# Side-chain swaps in a nanobody against a DNA-binding protein

The target is a DNA-binding protein, or possibly one domain of it: MNNVKSYSPREQDYIRRVAGKVPADVMAAALGRTRNSLVNWANRHGISLRVPYGILKKHWPEYAEKMTKGGRNGAKER

The starting binder is a 125-residue nanobody: EVQLVESGGGLVQPGGSLRLSCAASGFDLDLRFMSWVRQAPGKGLEWIGRISPMGGTAYNPSLKSLVTISRDNSKNTLYLQMNSLRAEDTATYYCARVPVLSIDTLNSISSMAYWGQGTTVTVSS

Folding the sequences together gives this model.
């Protein structure tokens, strides 16, 4: 029941192209997968899903605000 | 700077078809969920559908059989194909960049960071 299908080459290419540019929740929604499945795959393949604050602020302002409430300290600027 | 420019609107007869375009600049369309919305005269915004960064689409169930969203990444352009148009489809049509990320961002957009000026479609005999 709970077997997650393998990531196809197209899905893998998408993840590699957008990692660091798109929040993990958005990536998971785009793939039709759970966040945990995506994070586990990325970890196994050595891919960081962290999005720099500048990109979040410019393109995902509500997402940047959520992170401010939870733990944005130190990532904001120089 | 981020810009979205809609085009392709005009006068069509009932039963007719139109393809609307949305040229994006200042960001890559294939990194974002993008939506089409419309506003009929004197009415609120109505969500038409969205396209995911991967190219997957979802539509307002009321409009699903009438519309198709597509994208040309090489031209950074989003399209809305509309068929079997009726007088009730008269509206200004907007493309929009989805500003909020959660499961709910797949439904409708009420506050958008960026959208265009719109292109007007009039369906009349």
């Amino acid at each position: 029941m709970n077997n997650v299908k393998s990531y196809s080459p197209r899905e893998q290419d998408y993840i590699r192209r957008v990692a660091g540019k798109v929040p993990a929740d958005v990536m998971a929604a785009a793939l039709g997968r759970t966040r945990n499945s995506l994070v586990n795959w990325a970890n196994r393949h050595g891919i960081s899903l962290r999005v720099p604050y500048g990109i979040l602020k410019k393109h995902w302002p509500e997402y940047a605000e959520k992170m401010t409430k939870g733990g944005r300290n130190g990532a904001k600027e120089r | 700077e981020v810009q979205l420019v809609e085009s392709g609107g005009g006068l069509v007869q009932p039963g007719g078809s139109l393809r609307l375009s949305c040229a994006a600049s200042g960001f890559d369309l294939d990194l974002r969920f993008m939506s089409w919305v419309r506003q009929a005269p004197g009415k609120g915004l109505e969500w038409i559908g969205r396209i995911s960064p991967m190219g997957g689409t979802a539509y307002n169930p009321s409009l699903k059989s009438l519309v198709t969203i597509s994208r040309d990444n090489s031209k950074n352009t989003l399209y809305l194909q509309m068929n079997s148009l009726r007088a009730e489809d008269t509206a200004t049509y907007y493309c929009a960049r989805v500003p909020v990320l959660s499961i709910d961002t797949l439904n409708s957009i009420s506050s958008m960071a960026y959208w265009g000026q719109g292109t007007t479609v009039t369906v009349s005999s």

The site is mostly helical. The binder's CDR1 and CDR2 loops cover a largely nonpolar patch formed by target Tyr14, Val18, Val22, Val26, Ala29 and Ala30. CDR1 also reaches target His59 and Trp60, while CDR3 meets target Tyr63. Numbering is sequential along each chain and follows no antibody scheme.

All structures and shifts in binding here come from computation, not experiment. Each candidate is built on the best design so far, called the template, and compared with it.

## 1. P99Y

Binder Pro99, in CDR3, only grazes target Trp60 and Glu62. Is P99Y positive, negative or null for affinity?

Result: Positive, the prediction says, and the swap joins the template. Tyr99 lies against target Glu62 and Tyr63, and binder Val100 gains a backbone hydrogen bond to that tyrosine. These gains seem to outweigh the contacts lost by binder Ser52 and Leu101.

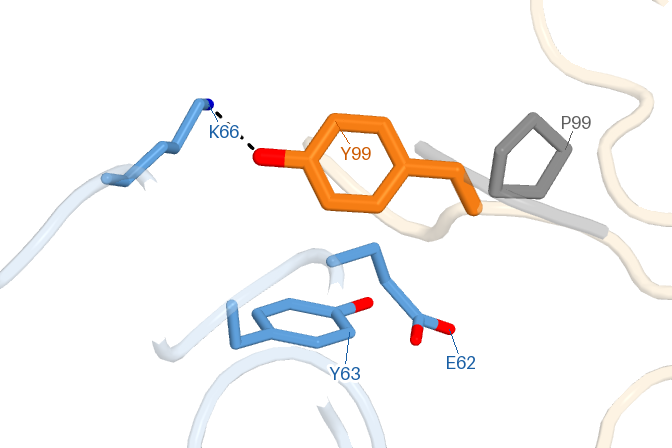
P99Y near target Glu62, Tyr63 and Lys66, with the old binder overlaid on the new pose (old side chain gray, new orange, target residues blue). Here and below, any dashes link polar atoms that lie close in one sampled model; the text counts only contacts that most of the models share.

## 2. A113K

Binder Ala113, in CDR3, has no lasting contact with the target. After A113K, does the nanobody bind more or less avidly?

Result: More avidly, as modelled, so the swap is kept. Lys113 makes no lasting contact either, which leaves the gain unexplained.

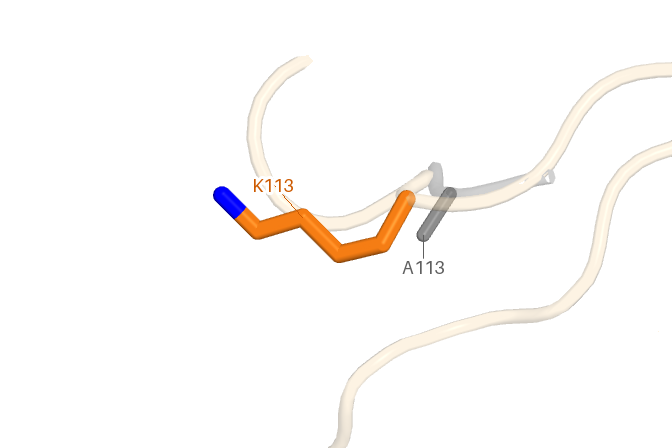
A113K, with no target residue near enough to show.

## 3. F33V

Binder Phe33, in CDR1, rests on target Val26, Ala29 and Ala30. Does F33V compromise recognition?

Result: Yes, predicted recognition suffers severely, and the binder cannot be placed reliably. Valine is probably too short to cover this patch of small side chains.

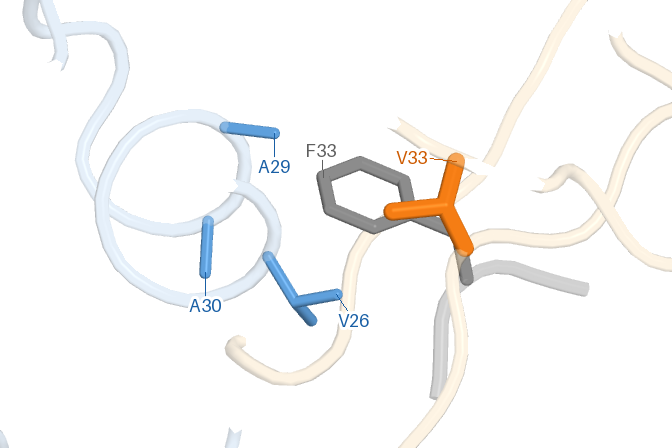
F33V beside target Val26, Ala29 and Ala30.

## 4. F33Y

This swap adds a hydroxyl to the same binder ring over target Val26, Ala29 and Ala30. Is F33Y beneficial, detrimental or neutral?

Result: Strongly detrimental in the prediction, with no dependable binding arrangement. The nonpolar patch may have trouble accommodating a polar tip on the ring.

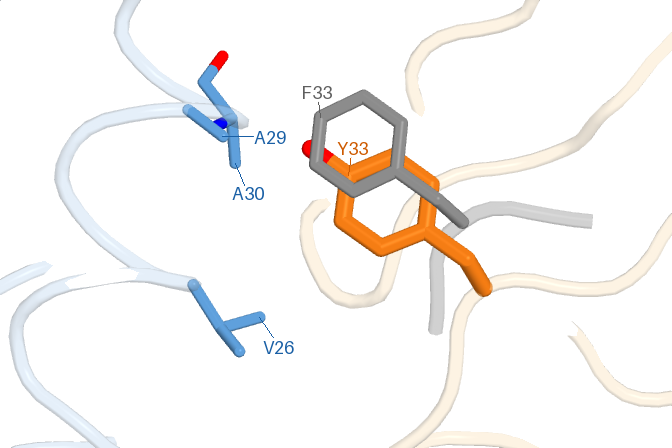
F33Y beside target Val26, Ala29 and Ala30.

## 5. Y99R

Binder Tyr99 lies against target Glu62 and Tyr63. How does Y99R rate for affinity: positive, negative or null?

Result: Most likely null, by computation, and the template keeps tyrosine. Arg99 still leans on target Glu62, though not Tyr63, suggesting that a long side chain can substitute for the ring.

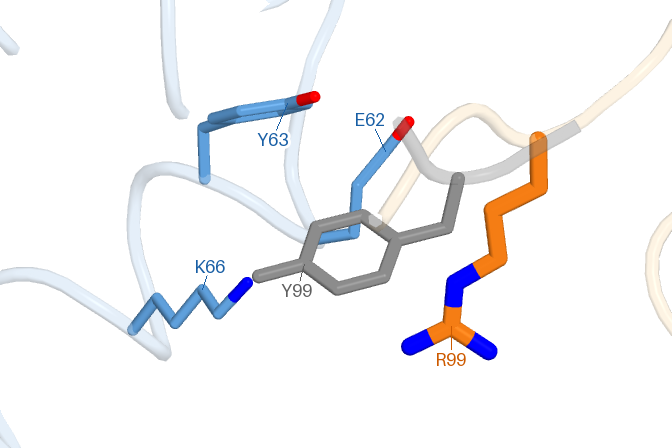
Y99R near target Glu62, Tyr63 and Lys66.

## 6. M54V+V100M

Binder Met54, in CDR2, touches target Arg10, Tyr14, Ala30 and Leu31. Binder Val100, in CDR3, touches target Val26 and hydrogen-bonds through its backbone to Tyr63. After M54V+V100M, is binding more or less avid?

Result: Far less avid, according to the prediction, and no trustworthy complex emerges. Lost reach at 54 or crowding at 100 could be responsible, but the pair cannot separate them.

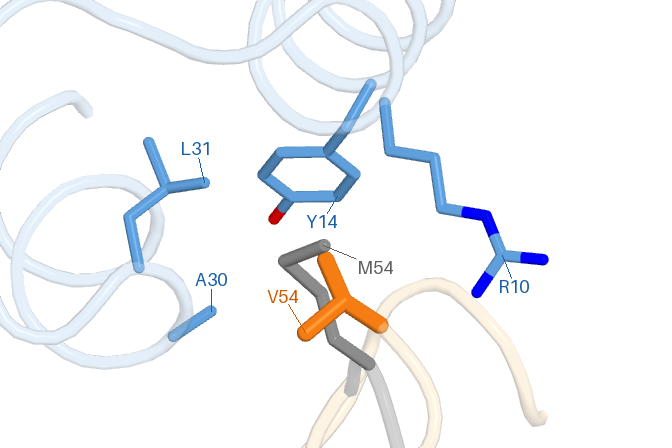
M54V among target Arg10, Tyr14, Ala30 and Leu31.

## 7. L31I+R32Y

In CDR1, binder Leu31 touches target Val22. Binder Arg32 hydrogen-bonds to the target's His59 backbone, rests on Trp60 and forms a salt bridge with Glu62. Does L31I+R32Y compromise recognition?

Result: Yes, it is expected to do so badly, and the binder's position becomes uncertain. Altered branching at 31 and lost charge at 32 are both possible causes.

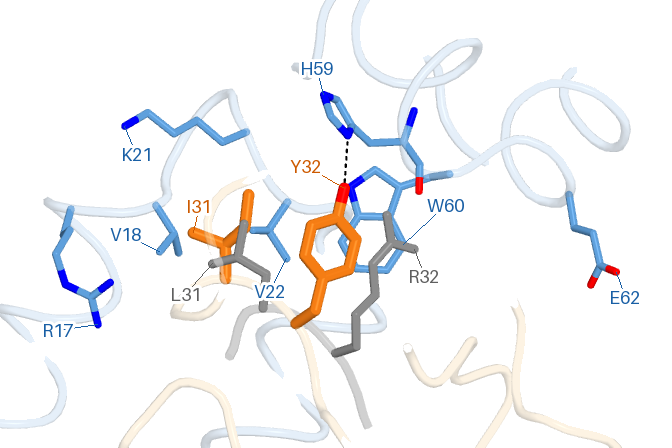
L31I+R32Y near target Arg17, Val22, His59, Trp60 and Glu62.

## 8. F33E+M54Y

Binder Phe33 covers target Val26, Ala29 and Ala30, while binder Met54 meets target Arg10, Tyr14, Ala30 and Leu31. Which label fits F33E+M54Y: beneficial, detrimental or neutral?

Result: Detrimental, as computed, with no convincing placement. A carboxylate should suit the nonpolar patch poorly, although the bulk of Tyr54 may also contribute.

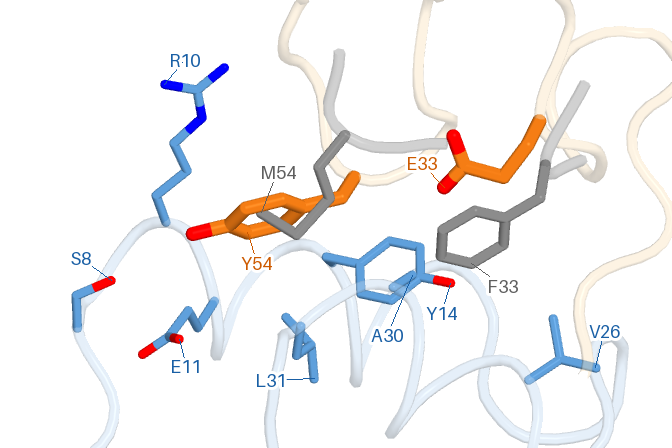
F33E+M54Y near target Arg10, Tyr14, Val26 and Ala30.

## 9. L106F

Binder Leu106, in CDR3, has no regular partner on the target. Is L106F positive, negative or null for affinity?

Result: Negative, in the prediction. Phe106 finds no partner either, while binder Tyr99 loses its packing with target Tyr63, and binder Val100 with target Val26. The ring may disturb the loop's shape.

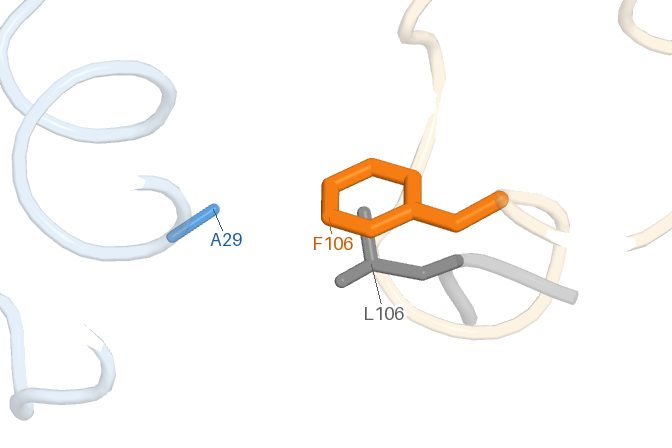
L106F near target Ala29.

## 10. P53W

Binder Pro53, in CDR2, sits against target Ala30. After P53W, does the nanobody hold on more or less avidly?

Result: Much less avidly, by prediction, and it finds no reliable position. Tryptophan may be too large for this close approach, and the loop may miss proline's rigidity.

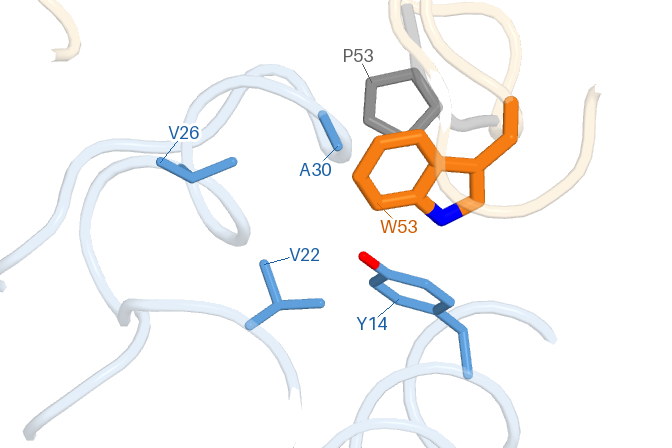
P53W near target Tyr14, Val22, Val26 and Ala30.

## 11. V100T

Binder Val100 contacts target Val26, and its backbone bonds to target Tyr63. Does V100T compromise recognition?

Result: Yes, modelled recognition declines. Thr100 only brushes target Tyr63, which now packs with binder Leu101 instead of Tyr99. Threonine resembles valine in shape, so its polarity is the likely problem.

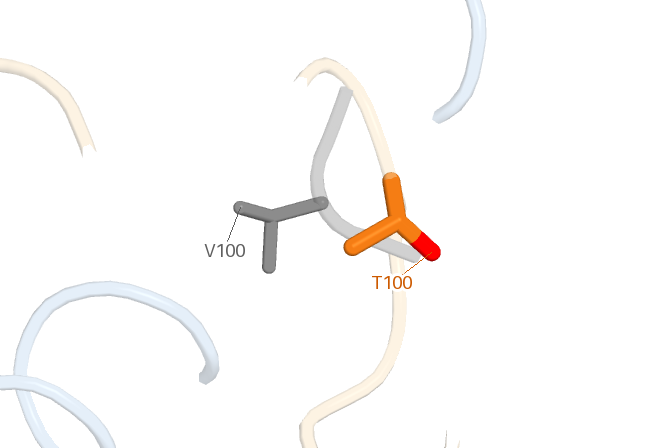
V100T, with the old binder overlaid on the new pose and no target residue close enough to show.

## 12. L31W+V98Y

Binder Leu31 touches target Val22, whereas binder Val98, in CDR3, makes no persistent contact. Is L31W+V98Y beneficial, detrimental or neutral?

Result: The computed effect is detrimental. Trp31 spreads across target Lys21, Val22, His59 and Trp60, but Tyr98 gains no partner, and binder Tyr99 slips off target Tyr63. Either swap might cause that shift, and broader contact at one position does not guarantee a better fit.

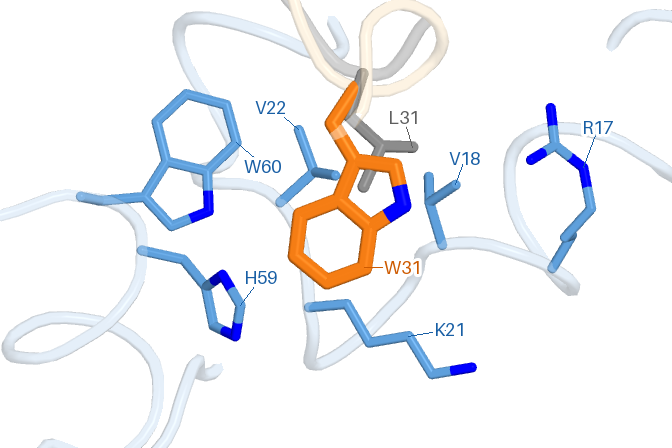
L31W near target Lys21, Val22, His59 and Trp60.

## 13. M54D

Binder Met54 lies among target Arg10, Tyr14, Ala30 and Leu31. Does M54D rate as positive, negative or null for affinity?

Result: Negative, as predicted, and the complex is poorly defined. Despite the nearby arginine, this mostly hydrophobic spot probably disfavors a short, charged side chain.

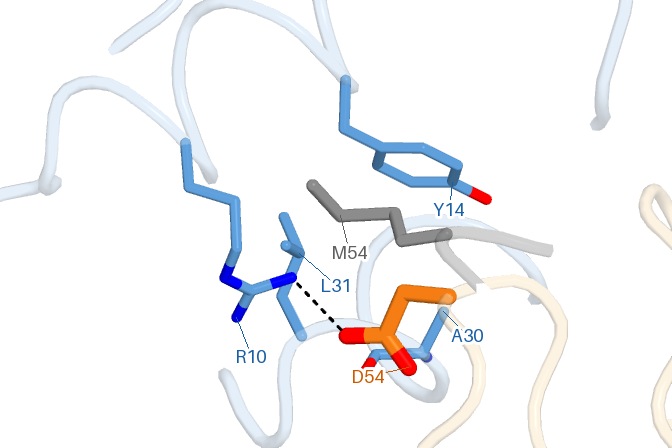
M54D among target Arg10, Tyr14, Ala30 and Leu31.

## 14. F33Y+L101V

Binder Phe33 covers target Val26, Ala29 and Ala30, and binder Leu101, in CDR3, skims target Asp25 and Lys66. After F33Y+L101V, is binding more or less avid?

Result: Less avid, the computation suggests. Tyr33 keeps target Val26 and hydrogen-bonds to the Ala30 backbone, but stops packing against the alanines. Val101 just skims target Lys66. Given candidate 4, the tyrosine is the likelier cause.

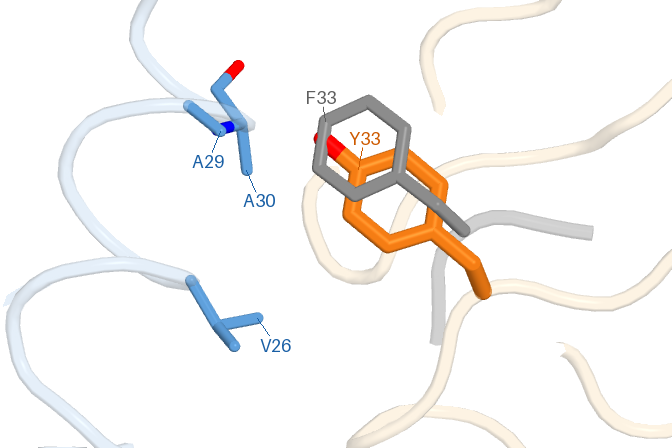
F33Y with target Val26, Ala29 and Ala30.

## 15. R32Y+M54I

Binder Arg32 engages target His59, Trp60 and Glu62, and binder Met54 touches target Arg10, Tyr14, Ala30 and Leu31. Does R32Y+M54I compromise recognition?

Result: No, predicted recognition improves, and both swaps enter the template. Tyr32 keeps the bond to the target's His59 backbone and the Trp60 contact, without the salt bridge. Ile54 rests on target Tyr14 and Ala30, where a compact hydrophobic group may fit well. Neither swap can be credited alone, but the tolerance of Tyr32 here casts suspicion on L31I in candidate 7.

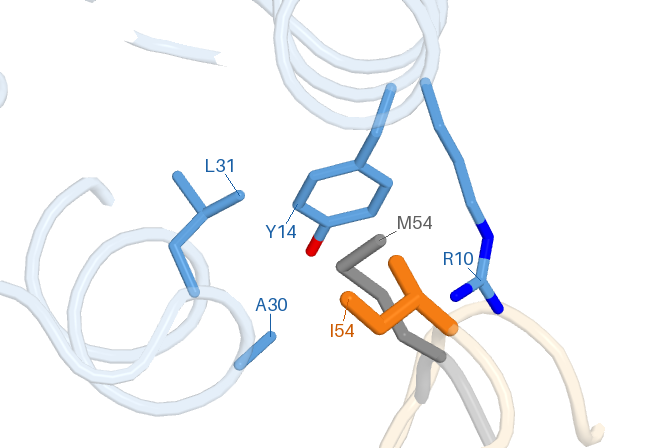
M54I among target Arg10, Tyr14, Ala30 and Leu31.

## 16. D30Y

Binder Asp30, in CDR1, makes only glancing contact with target Arg17. Which describes D30Y: beneficial, detrimental or neutral?

Result: Highly detrimental, as modelled. Tyr30 has no stable target contact, and losing so faint an interaction does not explain so large a drop.

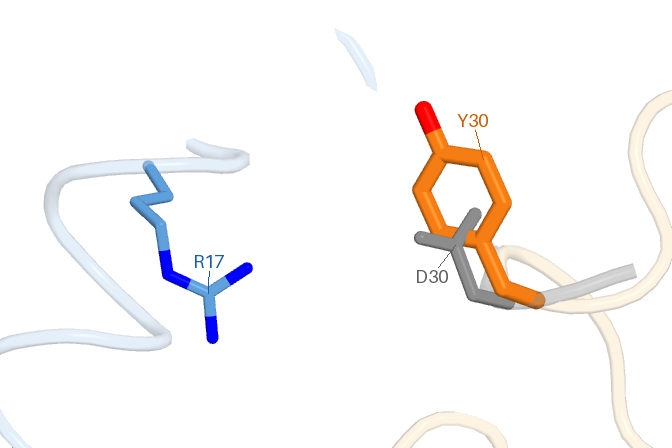
D30Y near target Arg17.

## 17. D30S+Y32H

Binder Asp30 grazes target Arg17, while binder Tyr32 bonds to the target's His59 backbone and rests on Trp60. Is D30S+Y32H positive, negative or null for affinity?

Result: Positive, by prediction, and both swaps are kept. Ser30 has no steady partner, and His32 retains only target Trp60. Binder Arg97, in CDR3, gains a salt bridge with target Glu62. That bridge may account for the gain, though neither swap is tested alone.

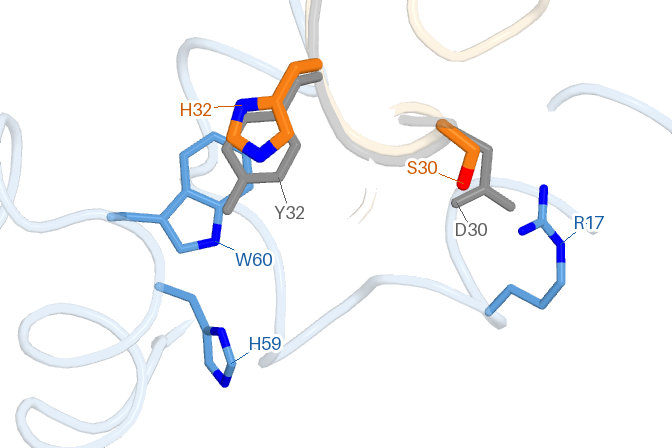
D30S+Y32H near target Arg17, His59 and Trp60.

## What this target wants from a binder

The best design overall carries D30S+R32H+M54I+P99Y+A113K: EVQLVESGGGLVQPGGSLRLSCAASGFDLSLHFMSWVRQAPGKGLEWIGRISPIGGTAYNPSLKSLVTISRDNSKNTLYLQMNSLRAEDTATYYCARVYVLSIDTLNSISSMKYWGQGTTVTVSS

It is predicted to bind far better than the start, and its modelled interface is moderately confident.

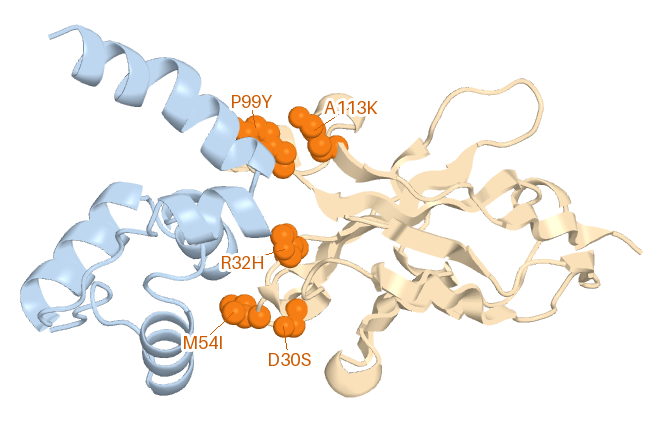
The final complex, with the target pale blue, the binder pale orange and the side chains that differ from the start as orange spheres.

The predictions favor closely fitted nonpolar side chains over the target's hydrophobic patch. Binder Phe33 covers target Val26, Ala29 and Ala30, while binder Pro53 and Ile54 meet target Tyr14 and Ala30. Binder Leu31 contacts target Val22 and Trp60, and binder Val100 touches target Val26 while its backbone bonds to Tyr63.

Beside that patch, they favor a long or aromatic side chain at binder position 99 against target Glu62, which also pairs with binder Arg97. Binder position 32 can meet target Trp60 with arginine, tyrosine or histidine. Binder Lys113 helps for reasons the contacts do not reveal.

On the binder, the predictions argue against shrinking Phe33, adding polarity at 33 or 100, placing aspartate at 54, and introducing bulky aromatic rings at 30, 53 or 106.